How does a protein grip a surface that is largely polar and carries both kinds of charge? This site, on a cupin from Haloferax, mixes acidic loops with basic side chains and patches of nonpolar surface. Any polar group that a binder covers must give up water, so it needs a suitable partner at the right distance. Our binder is a nanobody. Every structure and binding outcome here is computed, and none has been measured.

The target sequence is: MSDSRPEPVVKRGGDIDYEAVGAAEGMSKGVLVSDADGAPNFAIRRFVLDAGASVPKHTNEVEHEQHVLSGRYVVGIEDEEYEVEAGDSIFIPAGTVHWYRNESSEEGSFLCAVPNGDDTIQVVDDE

The starting nanobody is: QVQLQESGGGLVQAGGSLRLSCTASGRTDSIYAMGWFRQAPGKDREFVAAIILSTGRSDNAGSVKGRFTISRDNAKNTVYLQMNSLKPEDTAVYYCAADNDSLLREWVWYNYWGQGTQVTVSS

Predicted starting complex, target first:
């Protein structure tokens, strides 16, 4: 008997709805699997960075684990900048200031795994 | 596109109550969660409460727990924030937000935002 466990789900990539991220320029978010599907511990999201996209400096109260799926773009973490490309992985500790910019002519994308739970993000001025 | 319209803000005495409303229009079938954030002058935007429209499951910031209740009326594409036992520190512009994702406390990742409604709590 397994009546109490969430039902397994397979979601087709073509059925994922992408919506623009309001604070960013040229970024959209697709929710791949989450608590909407019955997953209790964390969600996996795919973010798309259009050519020229930018995401302002911000922090999160929880860690973010990311894996680059496509493209080449810049991630700012604290006072350092990292050029990342498909196949790279990124760990951003809780409370760490970070930002993104896609300075290339091609779209970039990454997976982001974030635990379910309380999280507060604040946009940080670069001054 | 989704448009969000807040209403119900105003001036109220400490200890009083106020109910905010937010009505969504446009492509509302893309919305999974709606919530409220607030911003006082000189402070960062902070999470207040959010609700999953399909289930009614909700989350509240610790600072308003027990005083504020978020609820929904899906027939009207509307969410409400019932604010009781108001304190001067609740004074802020209150923003409605909508997202295609679960109950995010992370304001930067929400898809859509209202224009905000002022709540002022006098002592």
């Amino acid at each position: 008997m397994s009546d109490s466990r969430p039902e397994p789900v397979v979601k087709r990539g073509g059925d994922i709805d992408y919506e623009a991220v309001g604070a960013a320029e040229g970024m959209s978010k697709g929710v791949l699997v989450s608590d909407a599907d019955g997953a209790p511990n964390f969600a996996i999201r795919r973010f798309v960075l259009d050519a020229g996209a930018s995401v302002p400096k911000h922090t999160n109260e929880v860690e973010h684990e990311q894996h680059v799926l496509s493209g080449r773009y810049v991630v700012g973490i604290e006072d350092e900048e990292y050029e990342v490309e498909a196949g790279d992985s990124i760990f951003i500790p809780a409370g760490t200031v970070h930002w993104y910019r896609n300075e290339s002519s091609e779209e970039g994308s990454f997976l982001c795994a974030v635990p379910n739970g309380d999280d507060t993000i604040q946009v940080v001025d670069d001054e | 596109q989704v448009q969000l319209q807040e209403s119900g803000g105003g001036l109220v005495q400490a200890g009083g109550s106020l109910r905010l409303s937010c009505t969504a229009s446009g492509r509302t079938d893309s919305i999974y969660a709606m919530g409220w954030f607030r911003q006082a002058p000189g402070k960062d935007r902070e999470f207040v409460a959010a609700i999953i429209l399909s289930t009614g499951r909700s989350d509240n910031a610790g600072s308003v727990k027990g005083r504020f209740t978020i609820s929904r009326d899906n027939a009207k594409n509307t969410v409400y924030l019932q604010m009781n036992s108001l304190k001067p520190e609740d004074t802020a512009v209150y923003y409605c937000a909508a997202d295609n994702d679960s109950l995010l406390r992370e304001w930067v990742w929400y898809n859509y935002w209202g224009q905000g409604t002022q709540v002022t709590v006098s002592s």

Residues are numbered sequentially along each chain, without an antibody numbering scheme. At the start, CDR3 makes most of the contacts. Its Asp99 pairs with target Lys29, its Asp101 with target Lys29 and Arg45, and its Trp109 lies against target Val21, Met27, Phe47 and Val55. Each mutant is made from the running best and compared with it.

With Ser30His and Trp107Phe, the binder is predicted to hold the target more loosely. Binder Ser30, in CDR1, only grazes target Glu19, while Trp107, in CDR3, rests on target Val123. The mutant cannot be placed with confidence, so we have no new contacts to read. The smaller ring may cover the valine less well, but either edit could be responsible.

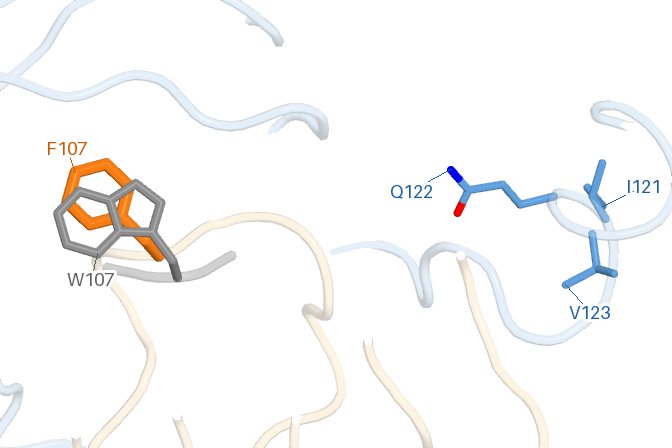
Trp107Phe near target Ile121, Gln122 and Val123, with the old side chain gray, the new one orange and target residues blue. Dashes in these pictures mark polar contacts in a single prediction; the text counts only contacts that most of the models share.

Binding under Ser30Val and Asp99Asn is predicted to improve. Binder Val30 packs against target Glu19, which the serine hardly reached, and Asn99 replaces the salt bridge to target Lys29 with a hydrogen bond. Binder Asn100 also gains a hydrogen bond to Lys29, and Asn111 gains one to the backbone of Glu19. Giving up a charge pair can evidently be affordable, perhaps because Asp101 already balances that lysine. Both edits enter the running best and share the credit.

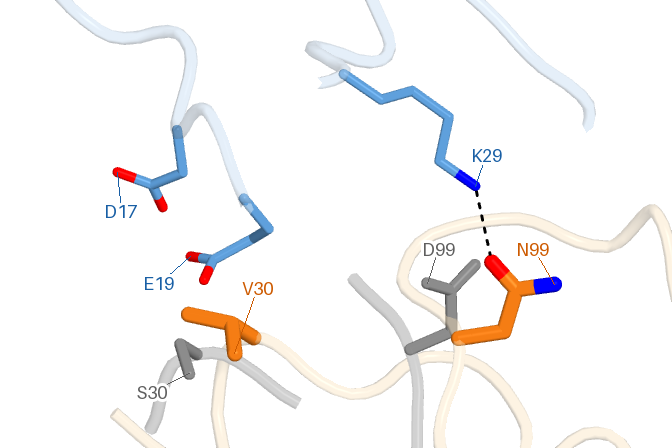
Asp99Asn and Ser30Val with target Asp17, Glu19 and Lys29.

The mutant carrying Asn100Tyr and Asp101Glu has far lower predicted affinity. In the running best, Asn100 hydrogen-bonds to target Lys29 and its backbone, while Asp101 forms salt bridges with Lys29 and Arg45. No reliable pose emerges for the mutant. Glutamate keeps the charge but moves it outward, and tyrosine replaces a compact amide with a ring, so either could upset a closely spaced network.

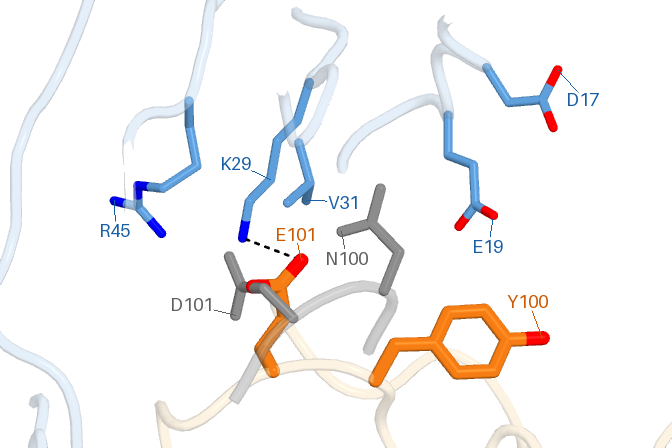
Asp101Glu and Asn100Tyr with target Asp17, Glu19, Lys29, Val31 and Arg45.

Arg105Ser with Tyr110Phe gives much looser predicted binding. Binder Arg105 at this stage forms a salt bridge with target Glu61, which serine cannot reproduce. Tyr110 bonds to target Gly22 backbone to backbone, something phenylalanine could also do. The lost charge is a plausible cause, but the mutant's placement is too uncertain to separate the edits.

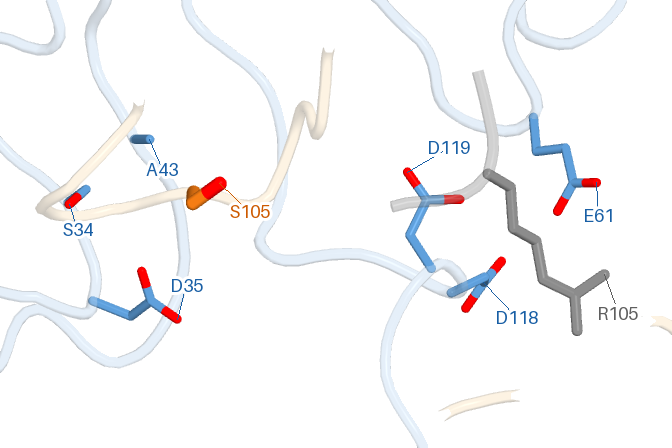
Arg105Ser, laid onto the earlier design's pose, with target Ser34, Asp35, Ala43, Glu61, Asp118 and Asp119.

Under Tyr32Phe and Tyr110Asp, predicted binding is severely impaired. Binder Tyr32, in CDR1, lies against target Asp35 and Ala36, and the edit removes its hydroxyl. Position 110 loses its ring and gains a charge. The model finds no convincing arrangement, and the old backbone bond to Gly22 does not explain why the side chain at 110 would matter.

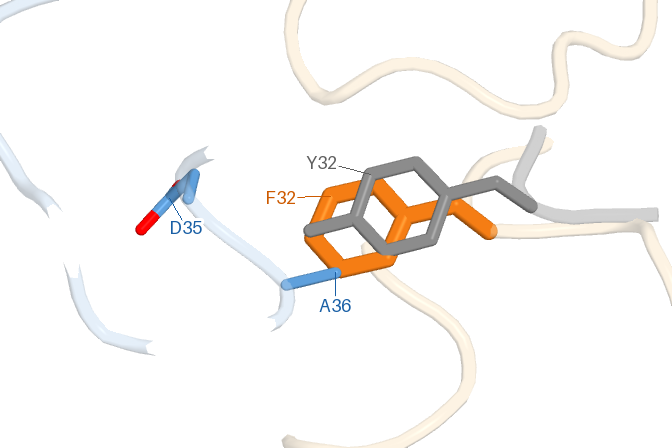
Tyr32Phe beside target Asp35 and Ala36.

For Tyr32Arg with Asp59Pro, computed affinity falls below that of the running best. Binder Arg32 makes no lasting contact where tyrosine covered target Asp35 and Ala36. In CDR2, Asp59 had packed against target Thr120, whereas proline merely brushes Asp118. Notice that putting a positive residue near an aspartate does not guarantee a salt bridge.

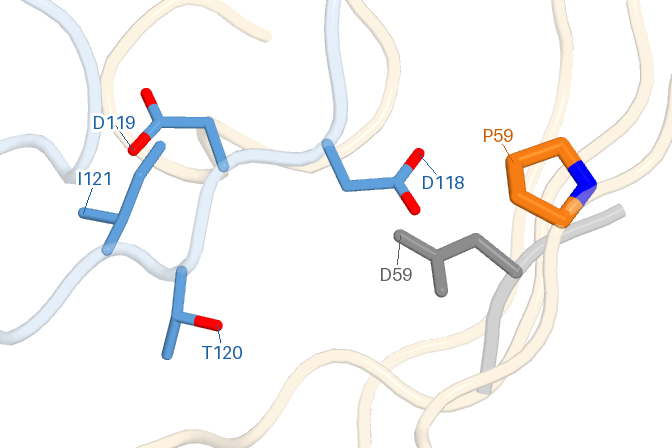
Asp59Pro near target Asp118, Asp119, Thr120 and Ile121.

With Leu103Gln and Glu106Asp, the binder is expected to hold the target more tightly. Binder Gln103 keeps the leucine's packing on target Val114 and adds a hydrogen bond to the backbone of Pro115. Glu106 had only rested against target Asn60, but the shorter Asp106 also hydrogen-bonds to it and to the backbone of Glu61. Each edit seems to add polar bonding while keeping the old packing, and both are carried forward.

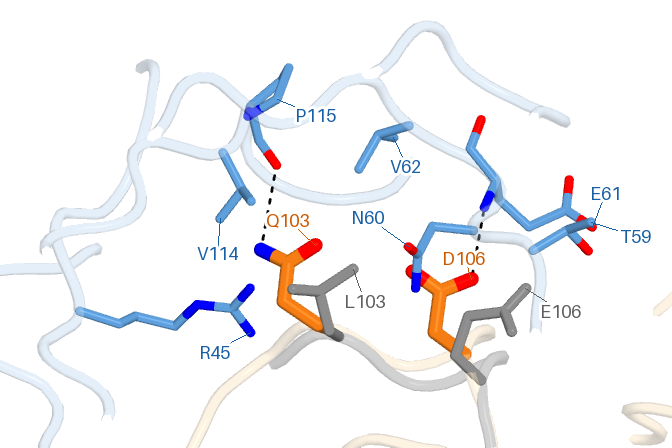
Glu106Asp and Leu103Gln with target Arg45, Thr59, Asn60, Glu61, Val62, Val114 and Pro115.

Predicted binding under Asn99Tyr and Trp109Tyr is badly impaired. Binder Asn99 had hydrogen-bonded to target Lys29, while Trp109 bonded to that residue through backbone and packed on Phe47. The mutant has no trustworthy pose. A ring at 99 may crowd the lysine, though the change at 109 could also contribute.

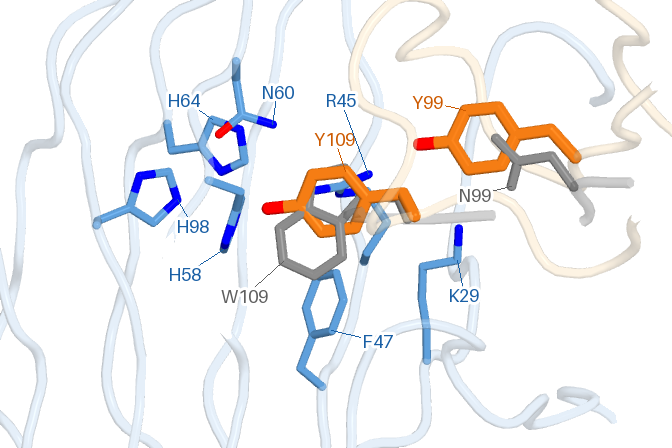
Trp109Tyr and Asn99Tyr with target Lys29, Arg45, Phe47, His58, Asn60, His64 and His98.

The mutant with Asn99Trp and Tyr110Glu has far lower computed affinity. The same amide bond to target Lys29 is at stake, along with the residue that pairs with the Gly22 backbone, and placement is again uncertain. Crowding at 99 would fit both aromatic replacements there, and an acid at 110 may be unwelcome near target Glu19. Neither idea is tested alone.

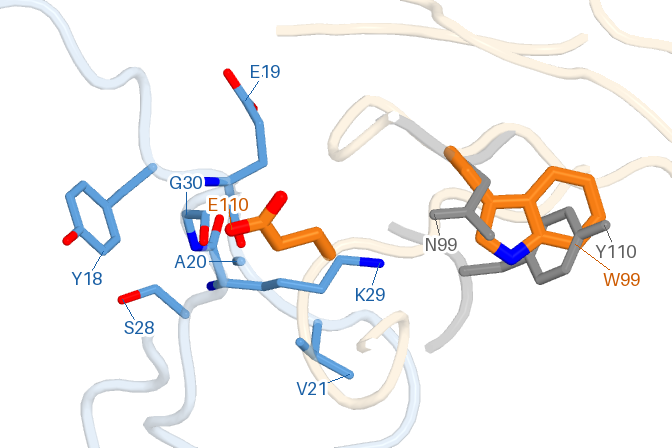
Tyr110Glu and Asn99Trp, laid onto the earlier design's pose, with target Tyr18, Glu19, Ala20, Val21, Ser28, Lys29 and Gly30.

Asp106Arg makes the modelled binding much looser. This single edit can be assigned the loss, although it yields no dependable structure. Binder Asp106 had hydrogen-bonded to target Asn60 and the Glu61 backbone. Arginine is much longer and cannot accept hydrogen bonds through its side chain, so it probably cannot fill that role, however attractive the nearby glutamate looks.

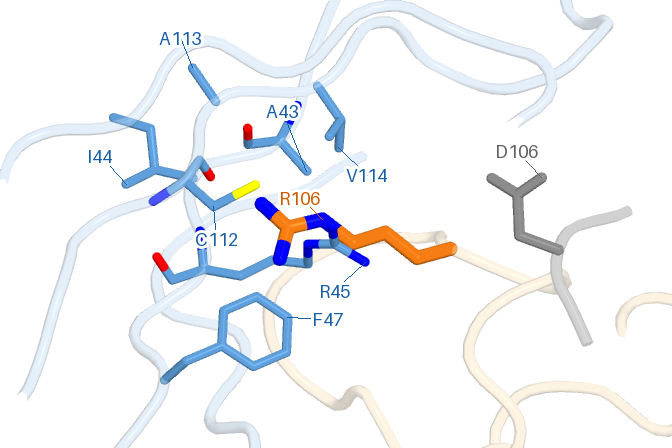
Asp106Arg, laid onto the earlier design's pose, with target Ala43, Ile44, Arg45, Phe47, Cys112, Ala113 and Val114.

Binding under Asp106Glu and Val108Tyr is predicted to be greatly impaired. Binder position 106 returns to the glutamate that lacked aspartate's bonds to target Asn60 and Glu61, and a rigid ring replaces the valine resting on target His58. The complex can no longer be modelled confidently. Since earlier designs accommodate Glu106, suspicion falls on the tyrosine or on the combination.

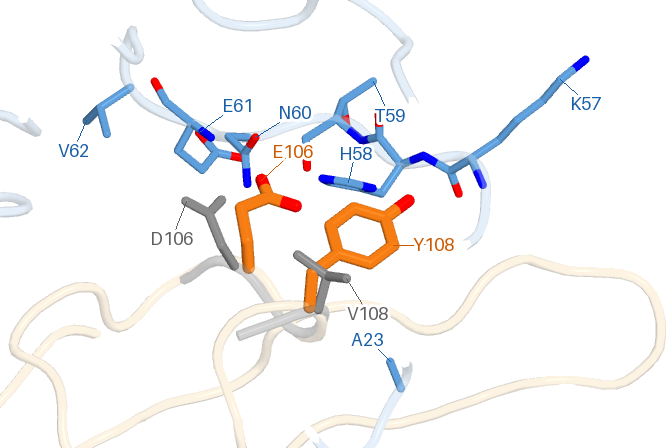
Val108Tyr and Asp106Glu with target Ala23, Lys57, His58, Thr59, Asn60, Glu61 and Val62.

For Asn100Ile, predicted affinity is lower than for the running best. Isoleucine packs against target Glu19, Lys29 and Val31, but the asparagine's hydrogen bonds to Lys29 and its backbone disappear. Binder Val30 and Asn111 also lose their packing on Glu19. Arg105 gains a salt bridge to target Glu61 and Trp107 gains contact with target His58, yet these do not compensate. We can infer that hydrogen bonding is worth more at 100 than added nonpolar surface.

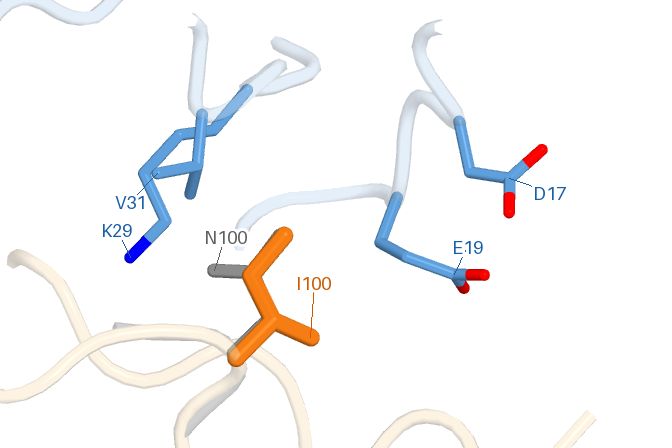
Asn100Ile with target Asp17, Glu19, Lys29 and Val31.

With Thr55Asp, the binder is predicted to grip the target more tightly. Neither residue at this CDR2 position keeps a steady contact with the target, so the contacts do not explain the gain. The edit joins the running best.

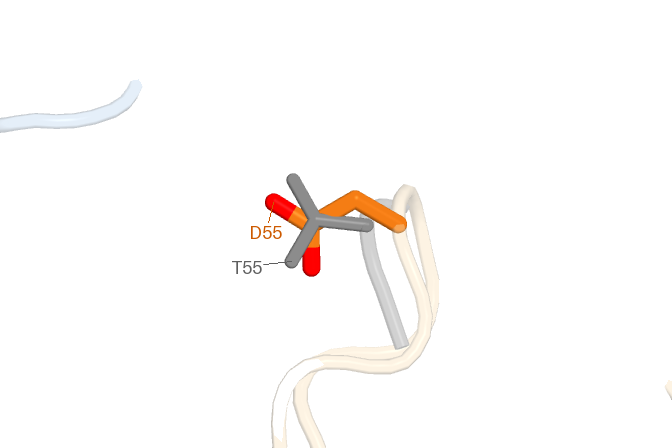
Thr55Asp, with no target residue close enough to be drawn.

Under Val30His and Arg105Asp, expected binding is sharply impaired. Binder Val30 had packed on target Glu19 and Arg105 on target Glu61, and the mutant has no well-defined pose. An aspartate facing that glutamate could be repelled. However, histidine at 30 has now appeared in two losing mutants, so charge reversal cannot take all the blame.

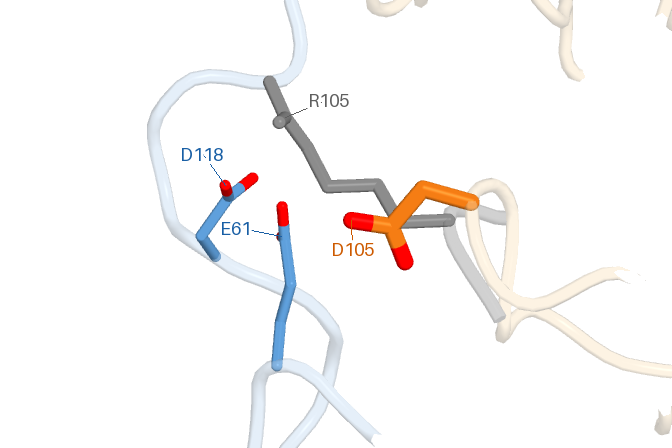
Arg105Asp with target Glu61 and Asp118.

The mutant combining Tyr32Phe and Arg57His has much lower predicted affinity. In the running best, target Asp35 receives a hydrogen bond from binder Tyr32 and a salt bridge from Arg57 in CDR2. Phe32 keeps only the packing on target Ala36, and His57 makes glancing contact with target Asp119 and Thr120. Stripping both partners from one carboxylate is a likely explanation.

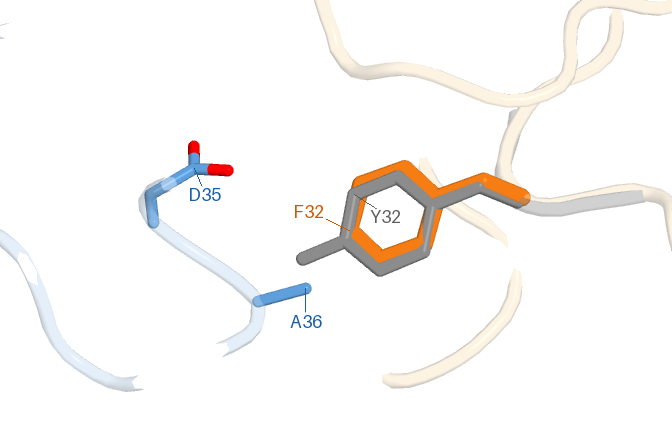
Tyr32Phe with target Asp35 and Ala36.

Val108Met with Trp109Gln is predicted to tighten binding. Binder Val108 touched only target His58, while the long, flexible methionine also reaches Val21, Ala23, Val55 and Pro56. Gln109 gives up the tryptophan's packing on target Phe47 and Asn60, keeps the backbone bond to Lys29, and adds a hydrogen bond to Arg45. Binder Asn111 gains a backbone bond to target Gly22 and framework Trp113 settles against that glycine, although Asp106 loses its bond to Asn60. The pair appears to divide the work, with nonpolar packing at 108 and polar bonding at 109. Both edits are kept.

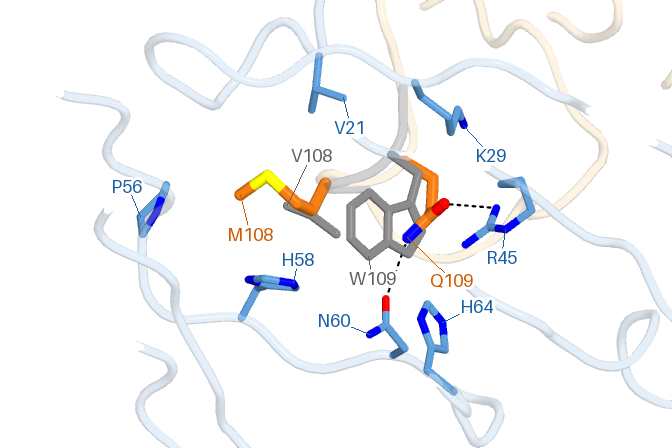
Trp109Gln and Val108Met with target Val21, Lys29, Arg45, Pro56, His58, Asn60 and His64.

This mutant is the overall best, with a confidently modelled interface and far stronger predicted binding than the starting nanobody. It carries Ser30Val, Thr55Asp, Asp99Asn, Leu103Gln, Glu106Asp, Val108Met and Trp109Gln.

Its sequence is: QVQLQESGGGLVQAGGSLRLSCTASGRTDVIYAMGWFRQAPGKDREFVAAIILSDGRSDNAGSVKGRFTISRDNAKNTVYLQMNSLKPEDTAVYYCAANNDSQLRDWMQYNYWGQGTQVTVSS

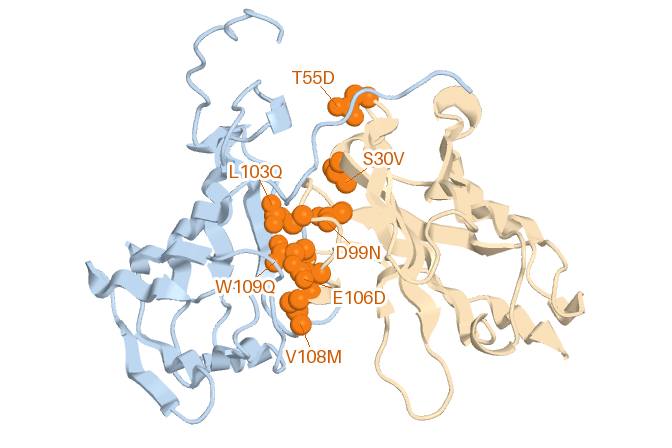
The whole final complex, with the target pale blue, the binder pale orange and side chains that differ from the start as orange spheres.

What, then, does this target want? The predictions favor a polar CDR3 core around target Lys29 and Arg45, with compact amides at binder positions 99 and 100, aspartate at 101 and glutamine at 109. Beside it they favor a flexible nonpolar side chain at 108, spanning the patch from target Val21 to His58, and a glutamine at 103 that both packs and hydrogen-bonds. Position 106 does best with a short acid that can bond to the Glu61 backbone, while binder residues 110 and 111 pair with the Gly22 backbone.

For the target's acids, the predictions favor keeping Tyr32 and Arg57 on Asp35 and Arg105 on Glu61, with Val30 packed against Glu19. They also favor Asp55, for reasons unseen. They argue most directly against arginine at 106 and isoleucine at 100. More tentatively, because those edits come in pairs, they discourage aromatic rings at 99, 100 and 108, histidine at 30, replacing Tyr110, and removing the partners of Asp35 or Glu61.